Recognition of the strands and helices of PhnG by a minibinder

A surface that mixes charge, apolar side chains and exposed backbone poses a problem of compensation: a partner must replace the hydrogen bonds of the water it displaces while fitting the nonpolar patches in between. The target here, PhnG of the phosphonate C-P lyase system of Pseudomonadota, offered such a surface, made of strands and helices dotted with arginines. All structures were models, and every effect on binding was calculated rather than measured.

The target sequence was: MINSTTEPEQPAVAARQRWLSILARAQDTDLIACLEQAPPLPAFHWLRSPEVGLIMVQGRIGGSGSAFNLGEMTISRGSIRDVAGRIGHGYTTGRRLKSIEWIARLDAVLQDTTLAPAYLTTVIEPLAQIQQAQRQTLAGKAAATEVKFFTLETMRS

The 63-residue starting binder was: SFIITIIEDDKTAEITLSDDDLKKDGVHDYTTEDDKGTYYYNVEVKIKNGQVTVTFIARMPKN

In silico complex, binder last:
């Protein structure tokens, strides 16, 4: 058998970027509800205990402008290693320290291709559906965890 | 294009949103790579009434 089973790294990277974005935007109550339906998460220990931090955000219109400060944002972050040695990261805007544990543990277990399908089905896909529905509603509740943003006005015809 | 600079601790990262990115409502993914590692970024673009709002969502190390 000469067929290679090696796949490009891009599909695995794309999948992880997707669940990271979904987890970072999840509301705490929705995440907890999904976790009640999910399998138990593997045991873990903290590599970086949950902490609140500040970041500075600057913006620049490409090719012409000087950078300008948009402000400081409060963020929460942390990292875990689970019993299988996988590293998972949690990161959100705002003060959401409890969610960091769940996000980091989920990020770790989702990297296991054997275990991931159950968590994709019970956690990631339901959260994605909620977020998609909220985005389709122009006046939706999407900004509940948003601490800071900036606006770039588009050219109008 | 629009360039976002994020300063976290002593680390600075630049993310470029292309003109095409700014026309697509939703969450966009970016990756930076330097001698300290690979990082993933999530940035949301909201388009309403001809105005574009860009919101930083998350930054996570690959490893």
């Amino acid at each position: 058998m000469i067929n290679s089973t090696t796949e490009p790294e891009q599909p695995a990277v794309a999948a992880r970027q997707r669940w990271l974005s979904i987890l970072a935007r999840a509301q705490d109550t929705d995440l907890i509800a999904c976790l009640e339906q999910a399998p138990p998460l593997p045991a873990f220990h903290w590599l970086r205990s949950p902490e609140v931090g500040l970041i500075m955000v600057q913006g620049r219109i490409g090719g012409s402008g000087s950078a300008f400060n948009l402000g400081e944002m409060t963020i929460s972050r942390g990292s875990i290693r689970d019993v299988a040695g996988r590293i998972g990261h949690g990161y959100t805007t705002g003060r959401r320290l409890k969610s960091i544990e769940w996000i980091a543990r989920l990020d770790a277990v989702l990297q296991d291709t054997t275990l991931a399908p159950a968590y994709l089905t019970t956690v990631i896909e339901p959260l994605a559906q909620i977020q998609q529905a909220q985005r389709q509603t122009l006046a939706g509740k999407a900004a509940a965890t948003e601490v800071k943003f900036f606006t770039l006005e588009t050219m109008r015809s | 294009s629009f360039i976002i600079t994020i300063i976290e601790d002593d680390k600075t990262a630049e993310i470029t949103l292309s003109d095409d990115d700014l026309k697509k409502d939703g969450v966009h993914d970016y990756t930076t790579e330097d001698d300290k590692g690979t990082y993933y970024y999530n940035v949301e673009v909201k388009i309403k009434n001809g105005q574009v709002t860009v919101t930083f969502i998350a930054r996570m190390p690959k490893n």

The binder's first strand paired with the target's backbone from M56 to G62, while its fifth strand lay against the target's L20, R25, M73 and Y91. Each step was made from, and compared with, the reference, meaning the best design up to that point.

Step 1 introduced I6F, where the binder's isoleucine had only grazed the target's I55 and M56. The mutation was computed to be unfavorable. The ring packed against the target's I55 and V57, and other contacts appeared elsewhere, so the contacts did not explain the result.

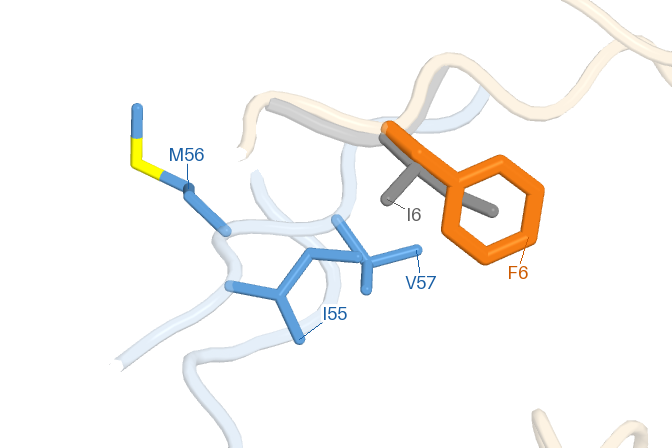
I6F beside the target's I55, M56 and V57, with the old side chain gray, the new one orange and target residues blue. Only one of the repeated predictions is pictured each time, with dashes for its possible hydrogen bonds; only those that persist from model to model count as bonds in the text.

Step 2 combined F2Y and E14S. The binder's F2 had rested on the target's G59, R60, I61, F68 and F150, and E14 had formed a salt bridge with the target's R60. The pair was predicted to be harmful. Tyrosine packed on the target's I61, F150 and L152, while serine made no lasting contact. Losing the ion pair was a plausible cause, although neither mutation was isolated.

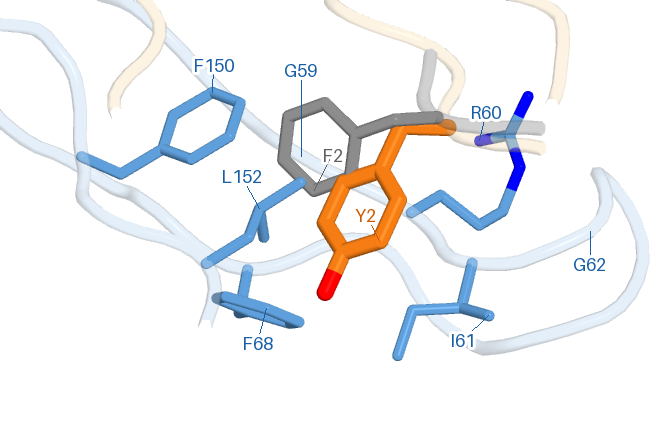
F2Y with the target's G59 to G62, F68, F150 and L152.

In step 3, T5N altered a residue whose backbone bonded to the target's Q58, and F56L replaced a ring lying on the target's I55, M73 and Y91. The result was computed to be strongly unfavorable. Asparagine kept the backbone bond, but leucine only brushed the target's I55, M73 and T93. Leucine may have fitted poorly, and asparagine suits a strand less well than β-branched threonine.

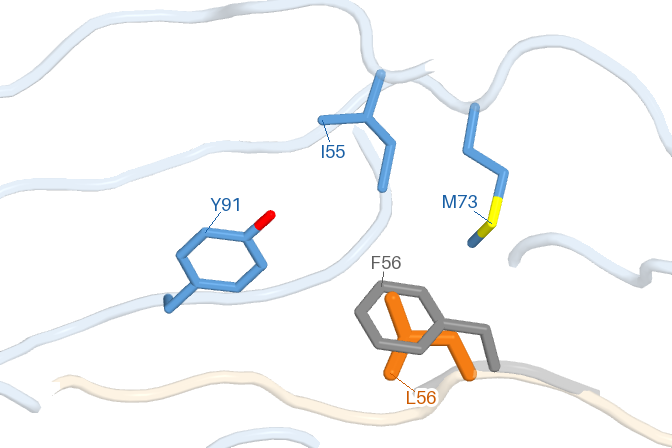
F56L with the target's I55, M73 and Y91.

Step 4 paired F56L with S1P, at a serine bonded through its backbone to the target's G62. This was predicted to be harmful. Proline kept the bond and added packing on the same glycine, while leucine again touched the target only lightly. Being common to both steps, leucine was a suspect, though it was not tested alone.

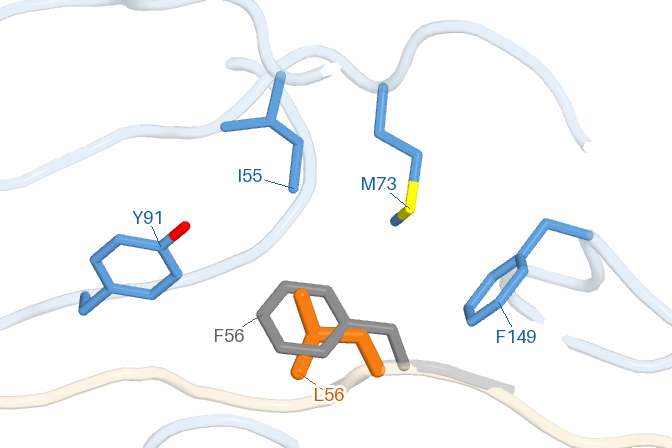
F56L with the target's I55, M73, Y91 and F149.

Step 5 brought together F2L, V27I and N63Q. Besides the ring at position 2, these replaced a valine against the target's R25 and an asparagine with a backbone hydrogen bond to the target's H89. The set was predicted to be harmless, with no gain either. I27 and Q63 preserved those contacts, whereas L2 merely skimmed the target's G59 to I61. The ring's broad packing appeared dispensable in this combination.

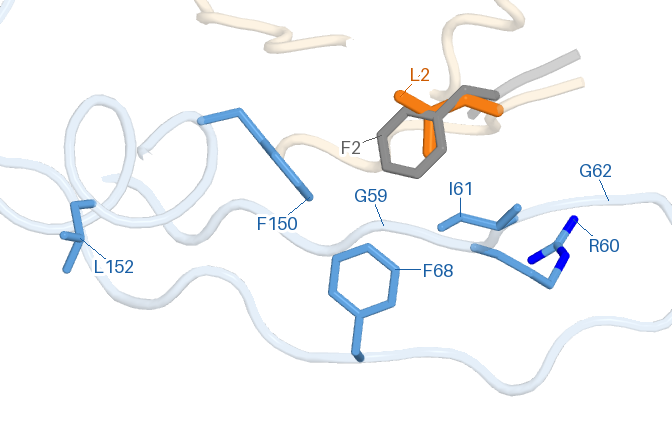
F2L with the target's G59 to G62, F68, F150 and L152.

Step 6 comprised F2V, D29R and F56P, changing both phenylalanines and an aspartate that lay against the target's Q17. The combination was computed to be unfavorable. R29 still met that glutamine, but V2 made little contact, P56 packed only on the target's M73, and the binder shifted. Proline lacks a backbone NH and may have distorted the fifth strand, though any of the three could have contributed.

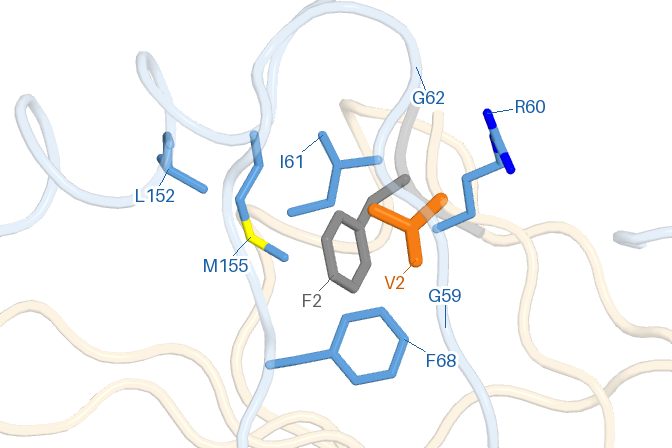
F2V with the target's G59 to G62, F68, L152 and M155.

In step 7, F2L was joined by V52I, at a valine in slight contact with the target's T151. The effect was computed to be neutral. L2 again sat loosely, and I52 only grazed the target's F150 to L152. Leucine evidently could stand in for the ring at position 2, and the extra carbon at 52 found little to pack against.

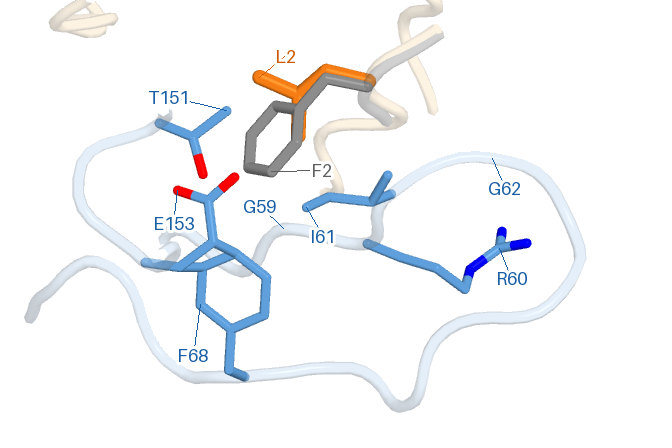
F2L with the target's G59 to G62, F68, T151 and E153.

Step 8 applied I6F and V52I, at two lightly touching positions, with E14K, at the partner of the target's R60. Together they were predicted to be harmful. F6 packed as in step 1 and I52 gained a backbone bond to the target's L152, but K14 put a positive charge beside the arginine. Repulsion was plausible, yet I6F had carried a predicted penalty by itself, so the lysine's share was unknown.

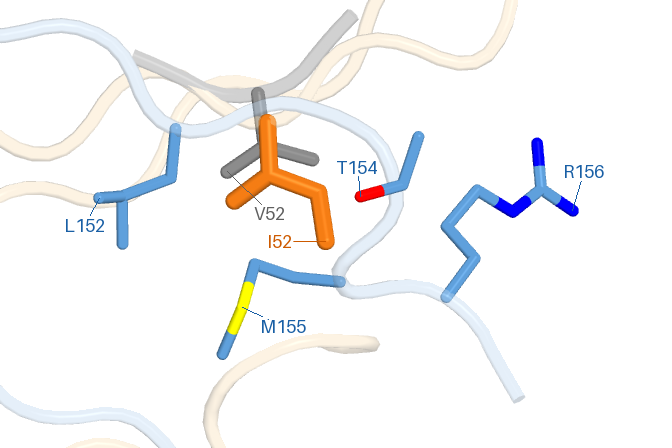
V52I with the target's L152, T154, M155 and R156.

Step 9 made F2G and R59E, removing the ring beside the target's I61 and an arginine that lay on the target's Y91. The outcome was computed to be highly unfavorable. Both new residues made only faint contact, the binder moved, and its E14 lost the salt bridge to the target's R60. Glycine may have loosened the pairing strand, and glutamate was perhaps a poorer partner for the tyrosine ring.

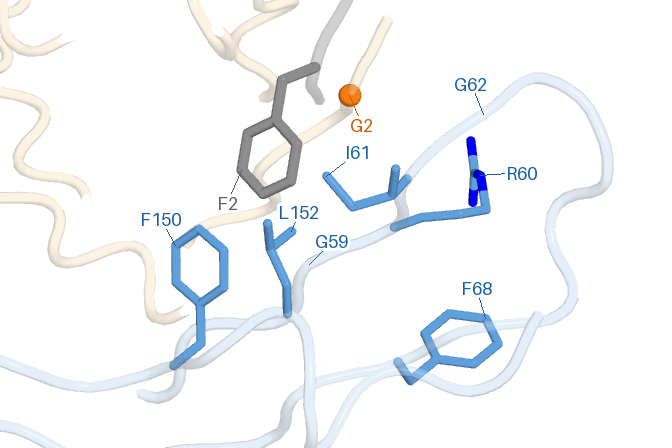
F2G with the target's G59 to G62, F68, F150 and L152.

Step 10 involved T31V, M60F and N63Q. On the target, T31 had grazed Q17, M60 had covered L20 and H89 to Y91, and N63 had bonded to H89. The trio was computed to be neutral. V31 packed and paired with the target's T5, F60 retained the target's L20 and Y91, and Q63 kept its bond. This patch seemed to accept either large apolar side chain.

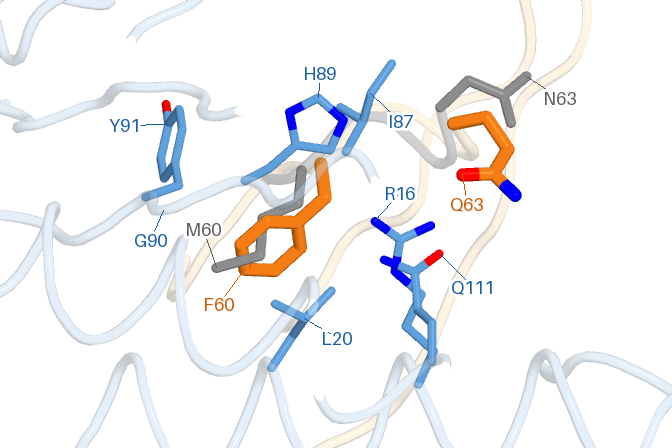
M60F and N63Q with the target's R16, L20 and H89 to Y91.

Step 11 was the single mutation E8W. The glutamate had packed among the target's I55, R77 and Y91, forming a salt bridge with the arginine and a hydrogen bond with the tyrosine. The change was predicted to be severely harmful, and the variant could not be placed reliably on the target. A bulky, neutral indole presumably could neither fit the space nor replace a carboxylate serving two polar partners.

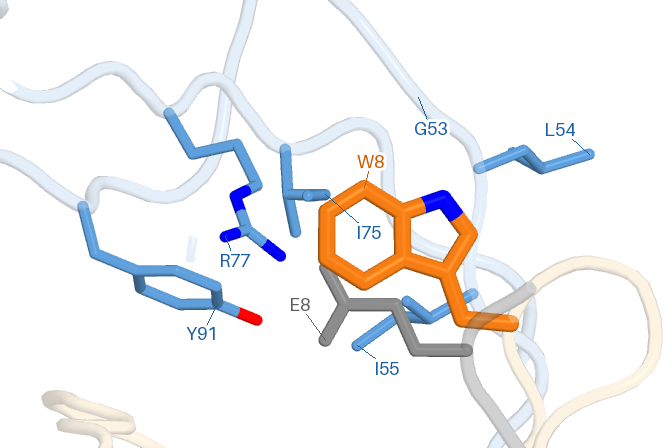
E8W with the target's I55, I75, R77 and Y91.

Step 12 was the single mutation F56N, at the ring on the target's I55, M73 and Y91. It was computed to be favorable and became the reference. The binder shifted: N56 lay against the target's R25, the neighboring I57 took over the target's I55 and M73, and N42 gained a hydrogen bond to the target's S21. The small polar residue probably allowed a better seating of the strand, so loss of the ring alone could not explain the earlier penalties.

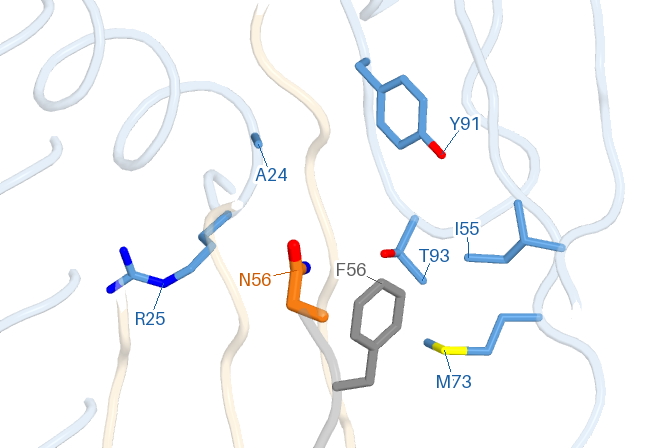
F56N with the target's A24, R25, I55, M73, Y91 and T93.

Step 13 introduced R59L and M60L into this reference. The arginine had packed on the target's Y91, near the like charge of R77, and the methionine on the target's Q17 and L20. The pair was predicted to be harmful. The leucines kept that packing and added the target's R16, but the binder's I57 lost a backbone hydrogen bond to the target's T93. That loss may have outweighed any relief of repulsion.

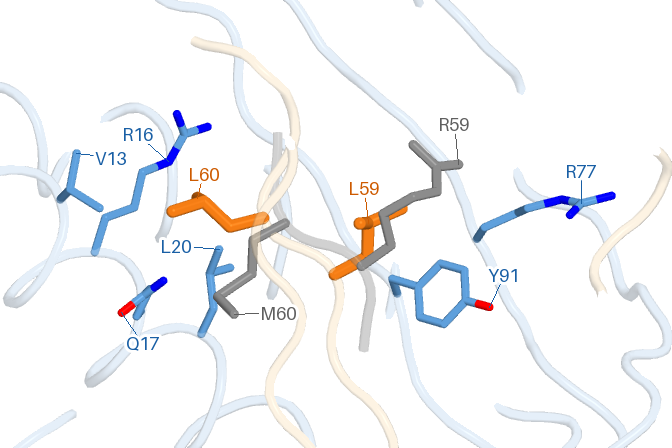
R59L and M60L with the target's R16, Q17, L20, R77 and Y91.

Step 14 combined N42P, N56L and A58S. On the target, N42 had bonded to S21, N56 had rested on R25, and A58 had brushed A24 and Y91. The set was computed to be strongly unfavorable. S58 bonded to the backbone of the target's Y91, but P42 lost contact, L56 sat loosely, and the binder's I57 swung from the target's I55 and M73 back to R25. The new seating appeared undone, perhaps by leucine at 56 or by proline within a strand.

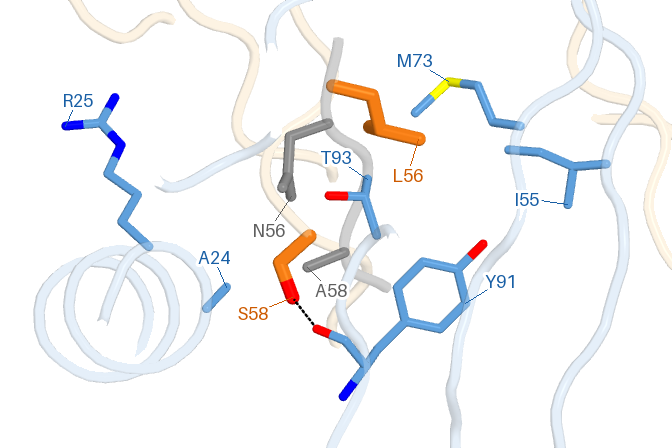
N56L and A58S with the target's A24, R25, I55, M73, Y91 and T93.

In step 15 came F2N, I6K and E33T. F2 had packed on the target's G59 to I61, I6 had grazed the target's I55 and M56, and E33 had no regular partner. These were predicted to be very harmful. N2 and T33 made no lasting contact, K6 brushed the target's E51 and V52, and the displaced binder lost its backbone bonds to the target's Q58, R60 and G62. Two polar substitutions in the first strand may have unsettled its register.

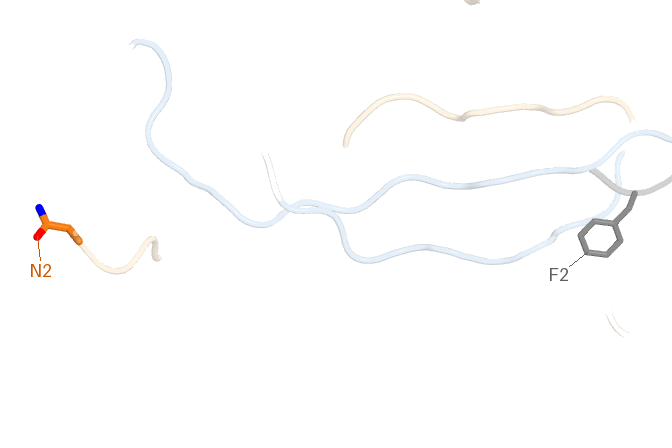
F2N, with the old binder laid onto the new pose and no target residue near enough to draw.

Step 16 brought V27I, T55L and K62A. The valine had lain on the target's R25, the threonine had skimmed the target's M73 and T93, and the lysine had been free. The set was predicted to be helpful and became the reference. I27 and L55 kept similar contacts, A62 made a backbone bond to the target's R16, and the binder's N42 bonded to the target's R25. The binder's R59 also moved clear of the target's R77. Added hydrogen bonds and less positive charge may have helped, but no mutation could be credited alone.

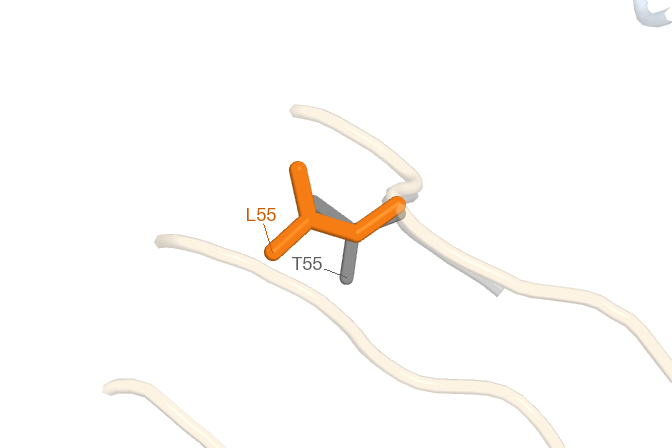
T55L, with no target residue near enough to draw.

Step 17 made I27L, Y30A and Y40F. On the target, I27 had packed on R25, Y30 had grazed Q17, and Y40 had covered V13 and Q17. The result was computed to be strongly unfavorable, and no dependable binding arrangement emerged. The cause was therefore uncertain, although removing a ring, a hydroxyl and a β-branch could have weakened the binder's own sheet.

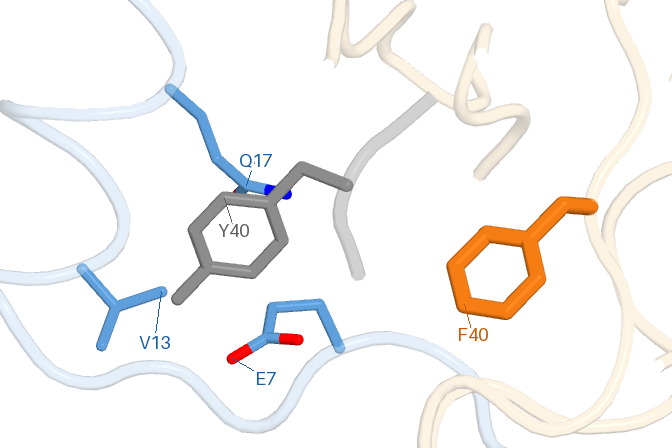
Y40F, laid onto the earlier design's pose, with the target's E7, V13 and Q17.

Step 18 paired D21E, at a helix position without target contacts, with N63R, at a terminal residue brushing the target's R16 and H89. The pair was computed to be favorable and became the reference. Neither new side chain held a contact, but the binder shifted, bringing its I27 onto the target's L138 and its D29 into salt bridges with the target's R25 and R135. These ion pairs may account for the gain, though how the mutations produced them was unclear.

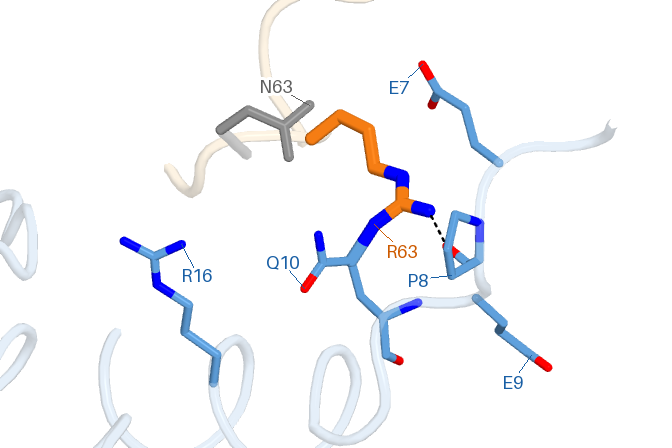
N63R with the target's E7 to Q10 and R16.

This design was the best overall, carrying D21E, V27I, T55L, F56N, K62A and N63R. Its interface was modelled with confidence and was predicted to be far more favorable than the starting one.

Its sequence was: SFIITIIEDDKTAEITLSDDELKKDGIHDYTTEDDKGTYYYNVEVKIKNGQVTVLNIARMPAR

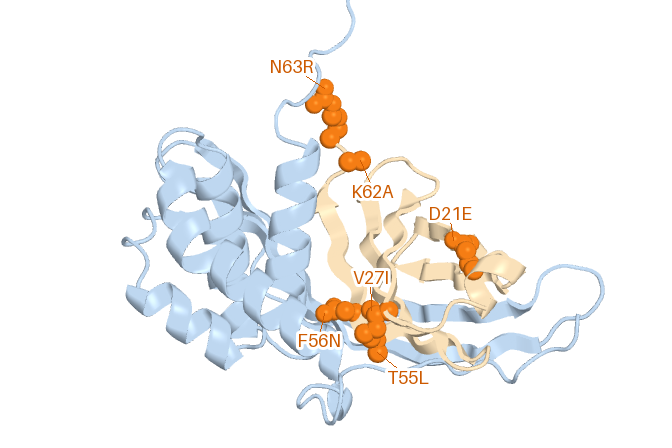
The final complex, with the target pale blue, the binder pale orange and side chains differing from the start as orange spheres.

The predictions favored a binder that paired its backbone at positions 1, 3, 5 and 7 with the target's G62, R60, Q58 and M56, and met the target's arginines with carboxylates. The clearest case was the binder's E8, serving the target's R77 and Y91. In the final model, D9 also met the target's R77, E14 its R60, D29 its R25 and R135, and E44 its R135.

Apolar side chains suited binder position 2 (phenylalanine or leucine), 27 against the target's L138, 55 against its F149, 57 against its M73, and 60 against its L20. Asparagine was preferred to phenylalanine at binder position 56, where it finally packed on the target's R25 and hydrogen-bonded to its T93. The predictions argued directly against tryptophan at 8 and phenylalanine at 6. Less certainly, since these came in combinations, they discouraged leucine at 56, loss of the acid at 14, replacement of the arginine at 59, glycine or asparagine at 2, and proline within the binder's strands.